# Fitting a nanobody to ribosomal protein L7ae

A protein surface that mixes hydrocarbon with charge poses a difficult chemical problem. A binder has to cover the nonpolar groups closely while leaving the polar ones with either water or a suitable partner. The target here, 50S ribosomal protein L7ae from an Oscillospiraceae bacterium, presented such a surface, built mostly from helices. The binder was a nanobody of 118 residues.

Target sequence: MPNDRFLSLLGLARRAGKISLGFDSSVGSAIKKESALILTTKDISPKSMKELRYALTQCQVDIFEIPYDIDDMRSAVGKAVRIVSVNDGGFAAQARQLLNAVKGEE

Starting nanobody sequence: QVQLQESGGGLVQAGGSLRLSCAASGTTRIFESMGWYRQAPGKERELVAGITKYLLTGYADSVKSRFTISRDNAKNTVYLQMNSLKPEDTAVYYCAAPLDPAGEDEYWGQGTQVTVSS

Predicted starting complex, target first:
Amino acid sequence: MPNDRFLSLLGLARRAGKISLGFDSSVGSAIKKESALILTTKDISPKSMKELRYALTQCQVDIFEIPYDIDDMRSAVGKAVRIVSVNDGGFAAQARQLLNAVKGEE
Amino acid sequence: QVQLQESGGGLVQAGGSLRLSCAASGTTRIFESMGWYRQAPGKERELVAGITKYLLTGYADSVKSRFTISRDNAKNTVYLQMNSLKPEDTAVYYCAAPLDPAGEDEYWGQGTQVTVSS
Repeated sequence: MPNDRFLSLLGLARRAGKISLGFDSSVGSAIKKESALILTTKDISPKSMKELRYALTQCQVDIFEIPYDIDDMRSAVGKAVRIVSVNDGGFAAQARQLLNAVKGEE
Repeated sequence: QVQLQESGGGLVQAGGSLRLSCAASGTTRIFESMGWYRQAPGKERELVAGITKYLLTGYADSVKSRFTISRDNAKNTVYLQMNSLKPEDTAVYYCAAPLDPAGEDEYWGQGTQVTVSS
């Protein structure tokens, strides 16, 4: 998993200080209008997803499910979290492009 | 021992260009990412540009469109082309590479001074 282009990009975004990790930090970034994209892992529970959407009711930010689990996130960004916020338009645009390519390959 | 060595810094007039290089030695490893950071006096060190081993890049807002990061994996070297330089770009520029893909520890170079005069 560390060799994956998408996970490598998230690692870079973390080092750039452009990623928020976990539910509270990600919602905080979205409320402050710092979030360009919210990502959720494939193993997020329906309850957690519902709580996230409710917390983001007043926010105009996309939520994308990624084909990675919490263990992949620990390996890529150093913390076992299921929700992250990408807080930069450039990183978010690249993340969207990579996610579209993955979906096209399936 | 892994060592990162920066070069290419110097004094340049506003509007000018510089190209920084950072060569990694003491390893054959292709780092997951490499990056350029800068620190001006009295300020925190900030990421200027980073690049993954897959050549995906990220830039600080203050340098977008003016700076370009690239890497040559065969030479284990990363470059920063700095165009349209401004006095605000004056800083010590550091090359960095992560020790561990998921970890927070990094190898750091000694730094190279870039001074942009009016």

Residues are numbered sequentially along each chain, not by an antibody convention. All structures and effects on binding came from prediction and are presumably reasonable estimates, but none was measured.

In the starting model, the nanobody's CDR2 loop lay against target Asn3, Asp4, Arg5, Ser8, Leu9 and Leu12. CDR1 hydrogen-bonded to target Ser8, CDR3 met target Arg15, and framework Leu47 rested on target Ala16. Each step made one or two substitutions in the nanobody, always building on the best design so far.

## CDR1 and its neighbors

The first step was Ser33→Gly + Gly58→Asp. Ser33, in CDR1, had lightly touched target Leu12 and Arg15, while Gly58, in CDR2, had grazed target Leu12 and Phe91. The variant was predicted to be a much poorer binder than the starting design, and no reliable binding arrangement emerged. A carboxylate beside two nonpolar side chains may have been costly, but the two effects could not be separated.

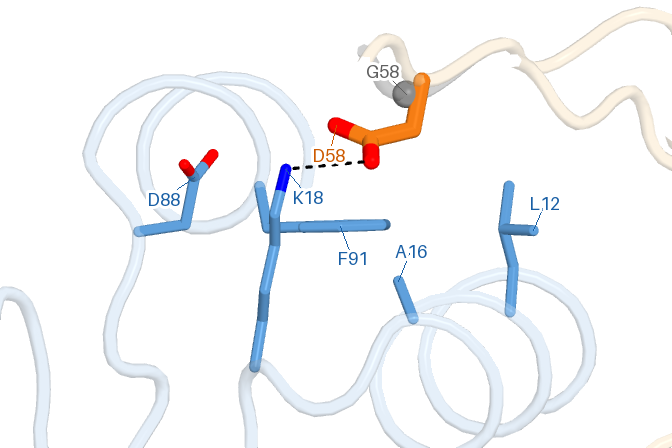
Gly58→Asp near target Leu12, Ala16 and Phe91, with the old side chain gray, the new one orange and target residues blue. In every panel, a dashed line is a polar contact in that particular model; the text follows the consensus of the predictions, so the two can differ.

Next came Glu32→Asp + Gly50→Arg. Glu32 had supplied the hydrogen bond to target Ser8, and Gly50, in CDR2, had just reached target Leu12. Predicted binding fell sharply, leaving the complex poorly defined. Aspartate might have been too short to keep the bond, or arginine too large for the space left by glycine.

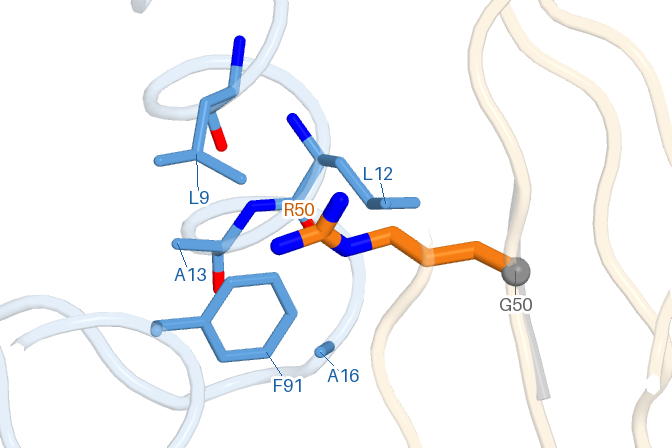
Gly50→Arg laid onto the earlier design's pose, with target Leu9, Leu12, Ala13, Ala16 and Phe91.

Ser33→Asn + Glu106→Asn changed two residues at the fringe of target Arg15, one in CDR1 and one in CDR3. The computed verdict was neutral, and the starting design was retained. Both asparagines hydrogen-bonded to the arginine, and Asn33 also lay against target Leu12. New hydrogen bonds often merely replace bonds to water, and the loss of a negative charge near the arginine may have offset any gain.

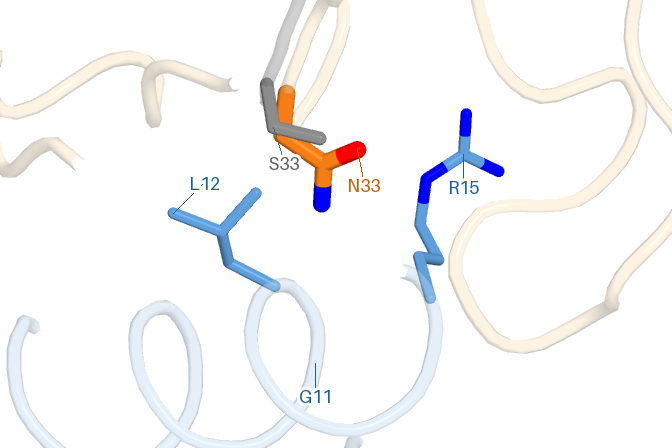
Ser33→Asn with target Gly11, Leu12 and Arg15.

## Around the target's first helix

Tyr54→Gln replaced a CDR2 ring that had covered target Asn3, Asp4, Arg5 and Ser8, while the tyrosine also hydrogen-bonded to the Asn3 backbone. The variant was expected to bind far worse, and it could not be placed on the target with confidence. Glutamine can form hydrogen bonds, but it probably could not reproduce the broad, rigid surface of the ring.

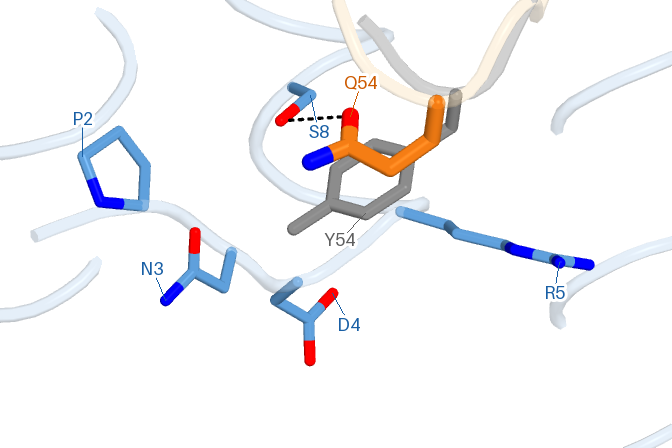
Tyr54→Gln with target Pro2, Asn3, Asp4, Arg5 and Ser8.

Thr52→Asp altered a CDR2 residue that had nestled against target Ser8 and Leu12. The computed outcome was strongly negative for binding, with no dependable model of the complex. The substitution removed a methyl group and introduced a charge that would presumably have had to shed water beside the leucine.

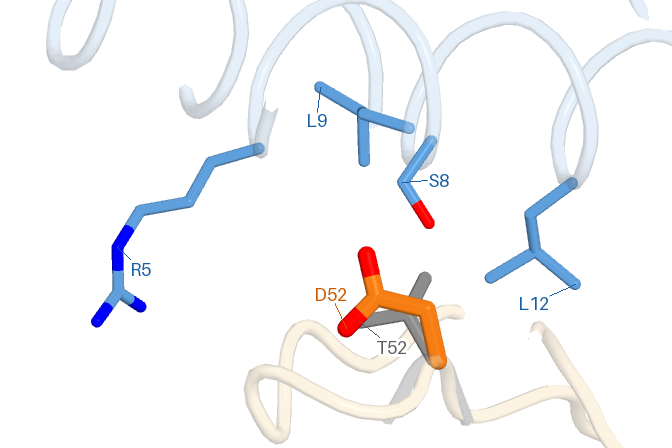
Thr52→Asp laid onto the earlier design's pose, with target Arg5, Ser8, Leu9 and Leu12.

Tyr54→Asn put a shorter amide in place of the ring at the start of the target helix. This was predicted to be highly unfavorable, and the binding arrangement was again uncertain. The two amides together suggested that hydrogen-bonding ability alone could not replace tyrosine's size and shape.

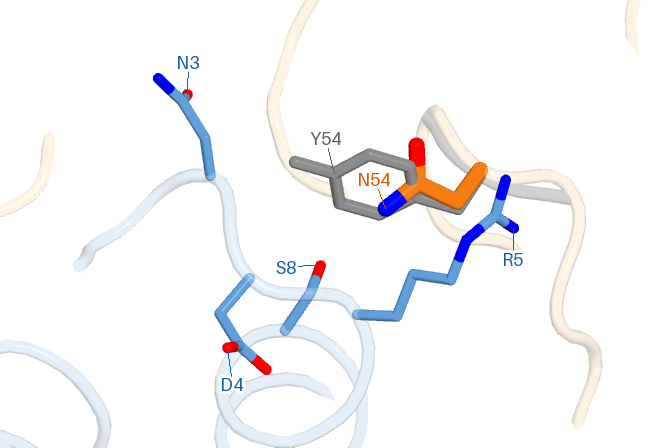
Tyr54→Asn laid onto the earlier design's pose, with target Asn3, Asp4, Arg5 and Ser8.

Ser33→Glu returned to the small residue at the edge of target Leu12 and Arg15. The variant was a better predicted binder and became the best design so far. Glu33 packed against both residues and formed a salt bridge with the arginine. Its two methylene groups probably suited the leucine, while its carboxylate offered the arginine a complementary charge that serine and asparagine lacked.

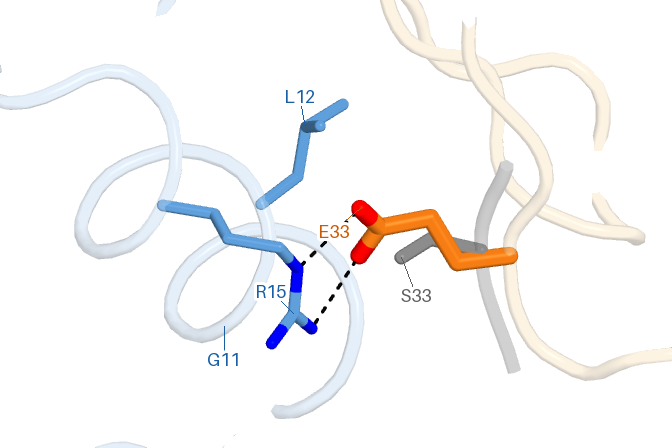
Ser33→Glu with target Gly11, Leu12 and Arg15.

## Along CDR2 and into CDR3

With Glu33 in place, the next step was Leu56→Val + Pro101→Thr. Leu56, in CDR2, had packed against target Arg5, Leu9 and Gln94, and Pro101, in CDR3, against target Ser75 and Ala76. Modelled binding dropped steeply, and no trustworthy complex was obtained. Valine may have fallen short of its partners, or threonine may have loosened the loop; neither was tested alone.

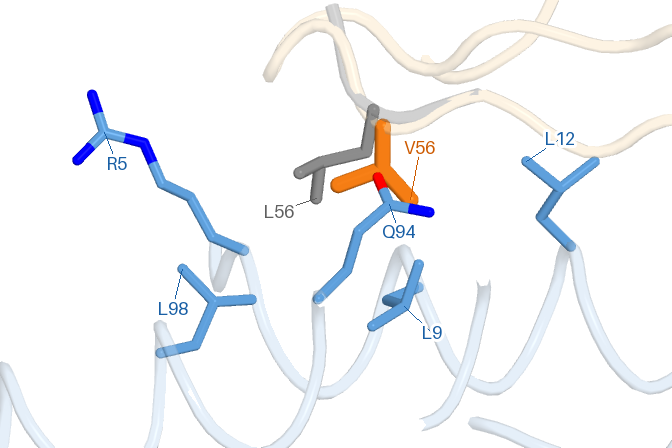
Leu56→Val laid onto the earlier design's pose, with target Arg5, Leu9, Leu12, Gln94 and Leu98.

Gly50→Val + Gly103→Glu added side chains at two glycines, the first close to target Leu12 and the second, in CDR3, without a consistent target contact. The computed verdict was a large loss, with the nanobody's placement unresolved. Valine would suit leucine chemically, so crowding was one possible explanation, although Glu103 might instead have disturbed CDR3.

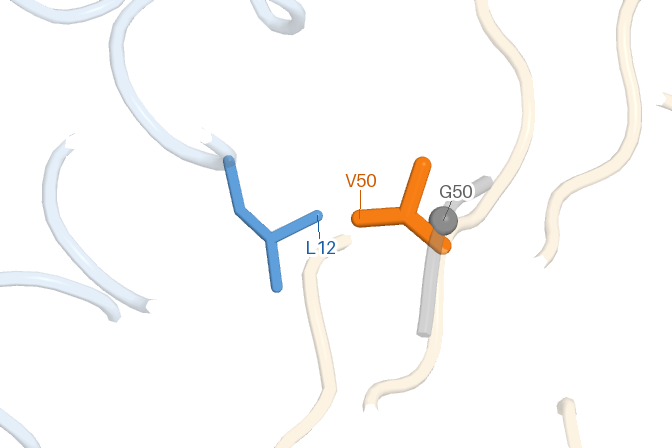
Gly50→Val with target Leu12.

Gly50→Asp changed the glycine beside target Leu12 on its own. The variant was predicted to bind much worse and gave no convincing complex. Positive, nonpolar and negative side chains had now all appeared here in variants with large predicted losses. Lack of room could explain all three, though only aspartate had been isolated.

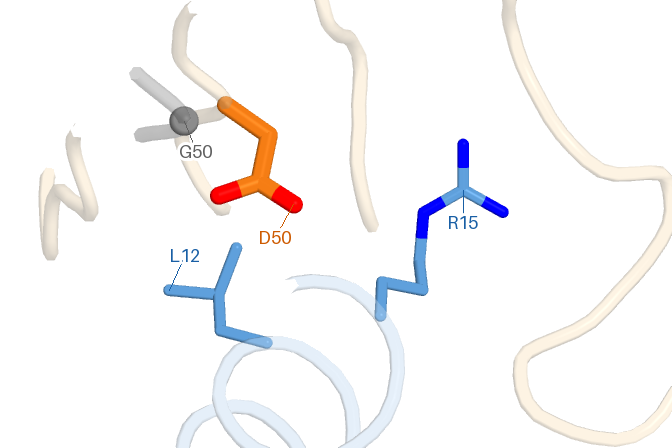
Gly50→Asp with target Leu12 and Arg15.

Leu56→Phe enlarged the side chain lying among target Arg5, Leu9 and Gln94. The computed outcome was markedly negative, and the contacts could no longer be assigned reliably. Since both residues are nonpolar, shape was the likelier cause. Leucine apparently fitted where a flat ring did not, a reading also consistent with the earlier variant containing the shorter valine.

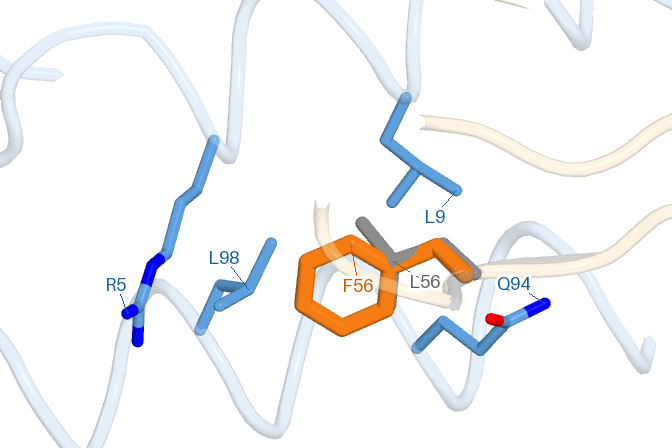
Leu56→Phe with target Arg5, Leu9, Gln94 and Leu98.

Ile51→Val trimmed one carbon from a CDR2 residue that had only brushed target Leu12. It was predicted to be neutral for binding and was not carried forward. Val51 kept the same marginal contact, so the missing carbon probably contributed little. Elsewhere, the backbone of nanobody Ala102 gained a hydrogen bond to target Arg14, without evident benefit.

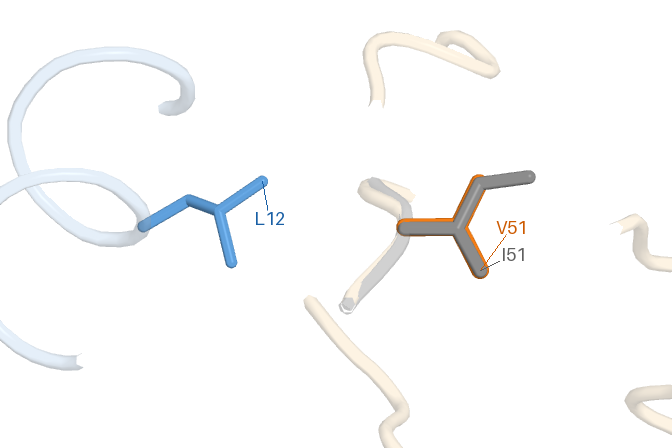
Ile51→Val with target Leu12.

Ile51→Tyr placed an aromatic ring at the same position bordering target Leu12. This variant was expected to be a far poorer binder, and its orientation on the target was uncertain. A position that tolerated valine but not tyrosine may have had little spare room, perhaps because it helped support CDR2 itself.

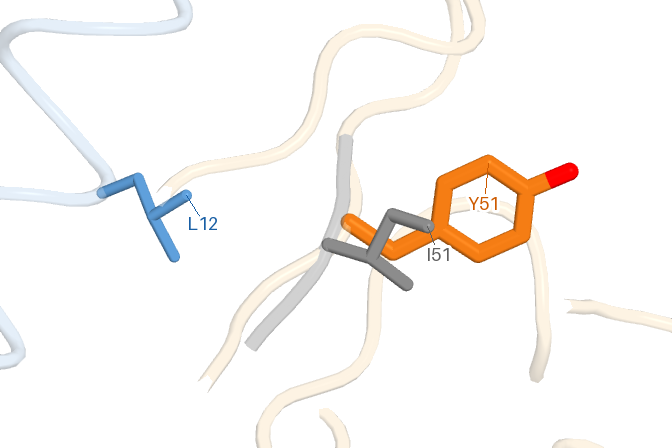
Ile51→Tyr with target Leu12.

Thr57→Phe changed a CDR2 residue whose backbone had hydrogen-bonded to target Gln94. Predicted binding rose, and this variant, now carrying Glu33 and Phe57, became the best design so far. The backbone bond persisted, while the bond from nanobody Glu32 to target Ser8 disappeared. The contacts did not explain the gain, although the ring might have steadied the loop.

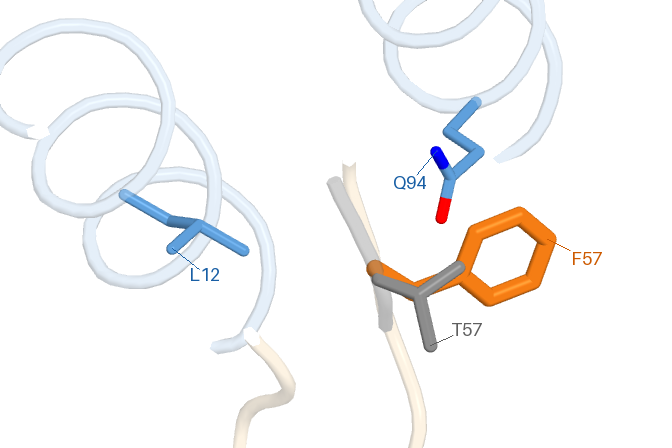
Thr57→Phe with target Leu12 and Gln94.

## The loops facing the target's amino terminus

Lys53→Arg exchanged one positive side chain for another at a CDR2 position that by then only skimmed target Asn3. The computed verdict was no appreciable change, so lysine stayed. Arg53 made no persistent contact with the target, suggesting that either residue spent much of its time in solvent.

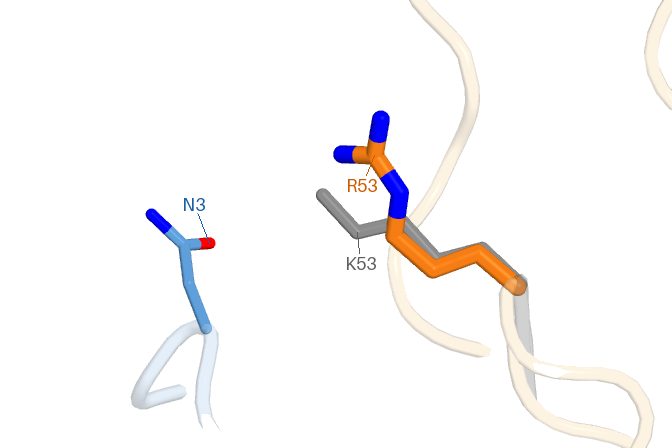
Lys53→Arg with target Asn3.

Pro98→Val + Pro101→Tyr replaced two prolines in CDR3. Pro98 had rested on target Arg15, and Pro101 was now only in light contact with target Arg15, Ser75 and Ala76. The variant was predicted to bind far better, and both substitutions were kept.

Val98 made little contact with the arginine, but Tyr101 packed against target Met1, Asp4, Leu7, Ser8, Ser75 and Ala76. It hydrogen-bonded to the target backbone at Met1, Asn3 and Asp4, while its own backbone bonded to target Arg15. Nanobody Glu32 also regained its bond to target Ser8, Glu33 bonded to the target Leu12 backbone, and the Ala102 backbone bonded to target Arg15. Tyrosine plausibly filled an underused space, but removing the prolines could also have reshaped the loop, so neither substitution could be credited alone.

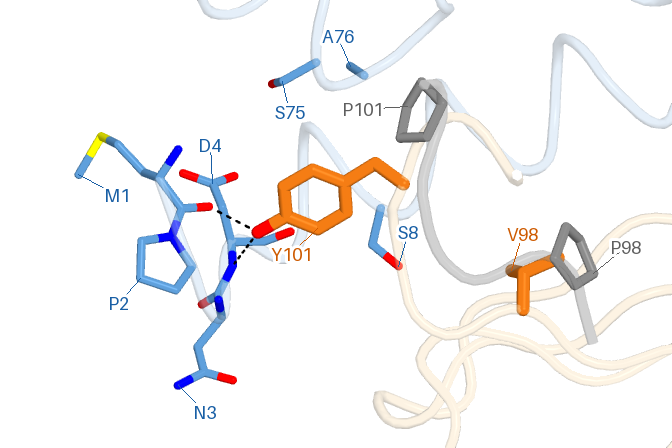
Pro98→Val + Pro101→Tyr, with the old binder laid onto the new pose, near target Met1, Asn3, Asp4, Ser8, Ser75 and Ala76.

## The assembled interface

The best design overall carried Ser33→Glu + Thr57→Phe + Pro98→Val + Pro101→Tyr. It was predicted to bind far better than the starting nanobody, and its interface was modelled with confidence.

Final nanobody sequence: QVQLQESGGGLVQAGGSLRLSCAASGTTRIFEEMGWYRQAPGKERELVAGITKYLLFGYADSVKSRFTISRDNAKNTVYLQMNSLKPEDTAVYYCAAVLDYAGEDEYWGQGTQVTVSS

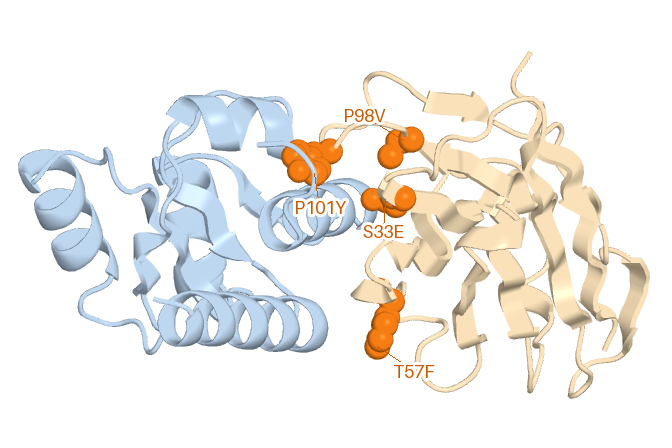
The whole final complex, with the target pale blue, the nanobody pale orange and the side chains that differ from the start shown as orange spheres.

The predictions favored a binder that covered the target's first helix closely and gave its polar groups partners. Nanobody Tyr54 and Tyr101 combined broad packing with hydrogen bonds to the target's amino-terminal backbone. Glu33 lay across target Leu12 and paired with Arg15, while nanobody Thr52 and Leu56 supplied modestly sized packing groups for target Leu12 and Leu9, respectively. Phenylalanine was preferred to threonine at nanobody position 57, for reasons that remained unclear, and Val98 was supported only in combination with Tyr101.

At the periphery, framework Asp61 and Lys64 formed salt bridges with target Lys18 and Asp88, respectively, although Asp61 also sat near the like charge of Asp88. These positions were not varied.

The predictions argued against replacing nanobody Gly50, placing aromatic rings at positions 51 or 56, putting a carboxylate at 52, or exchanging Tyr54 for an amide. Near target Leu12, they favored small or compact side chains, with a negative charge where it could reach target Arg15.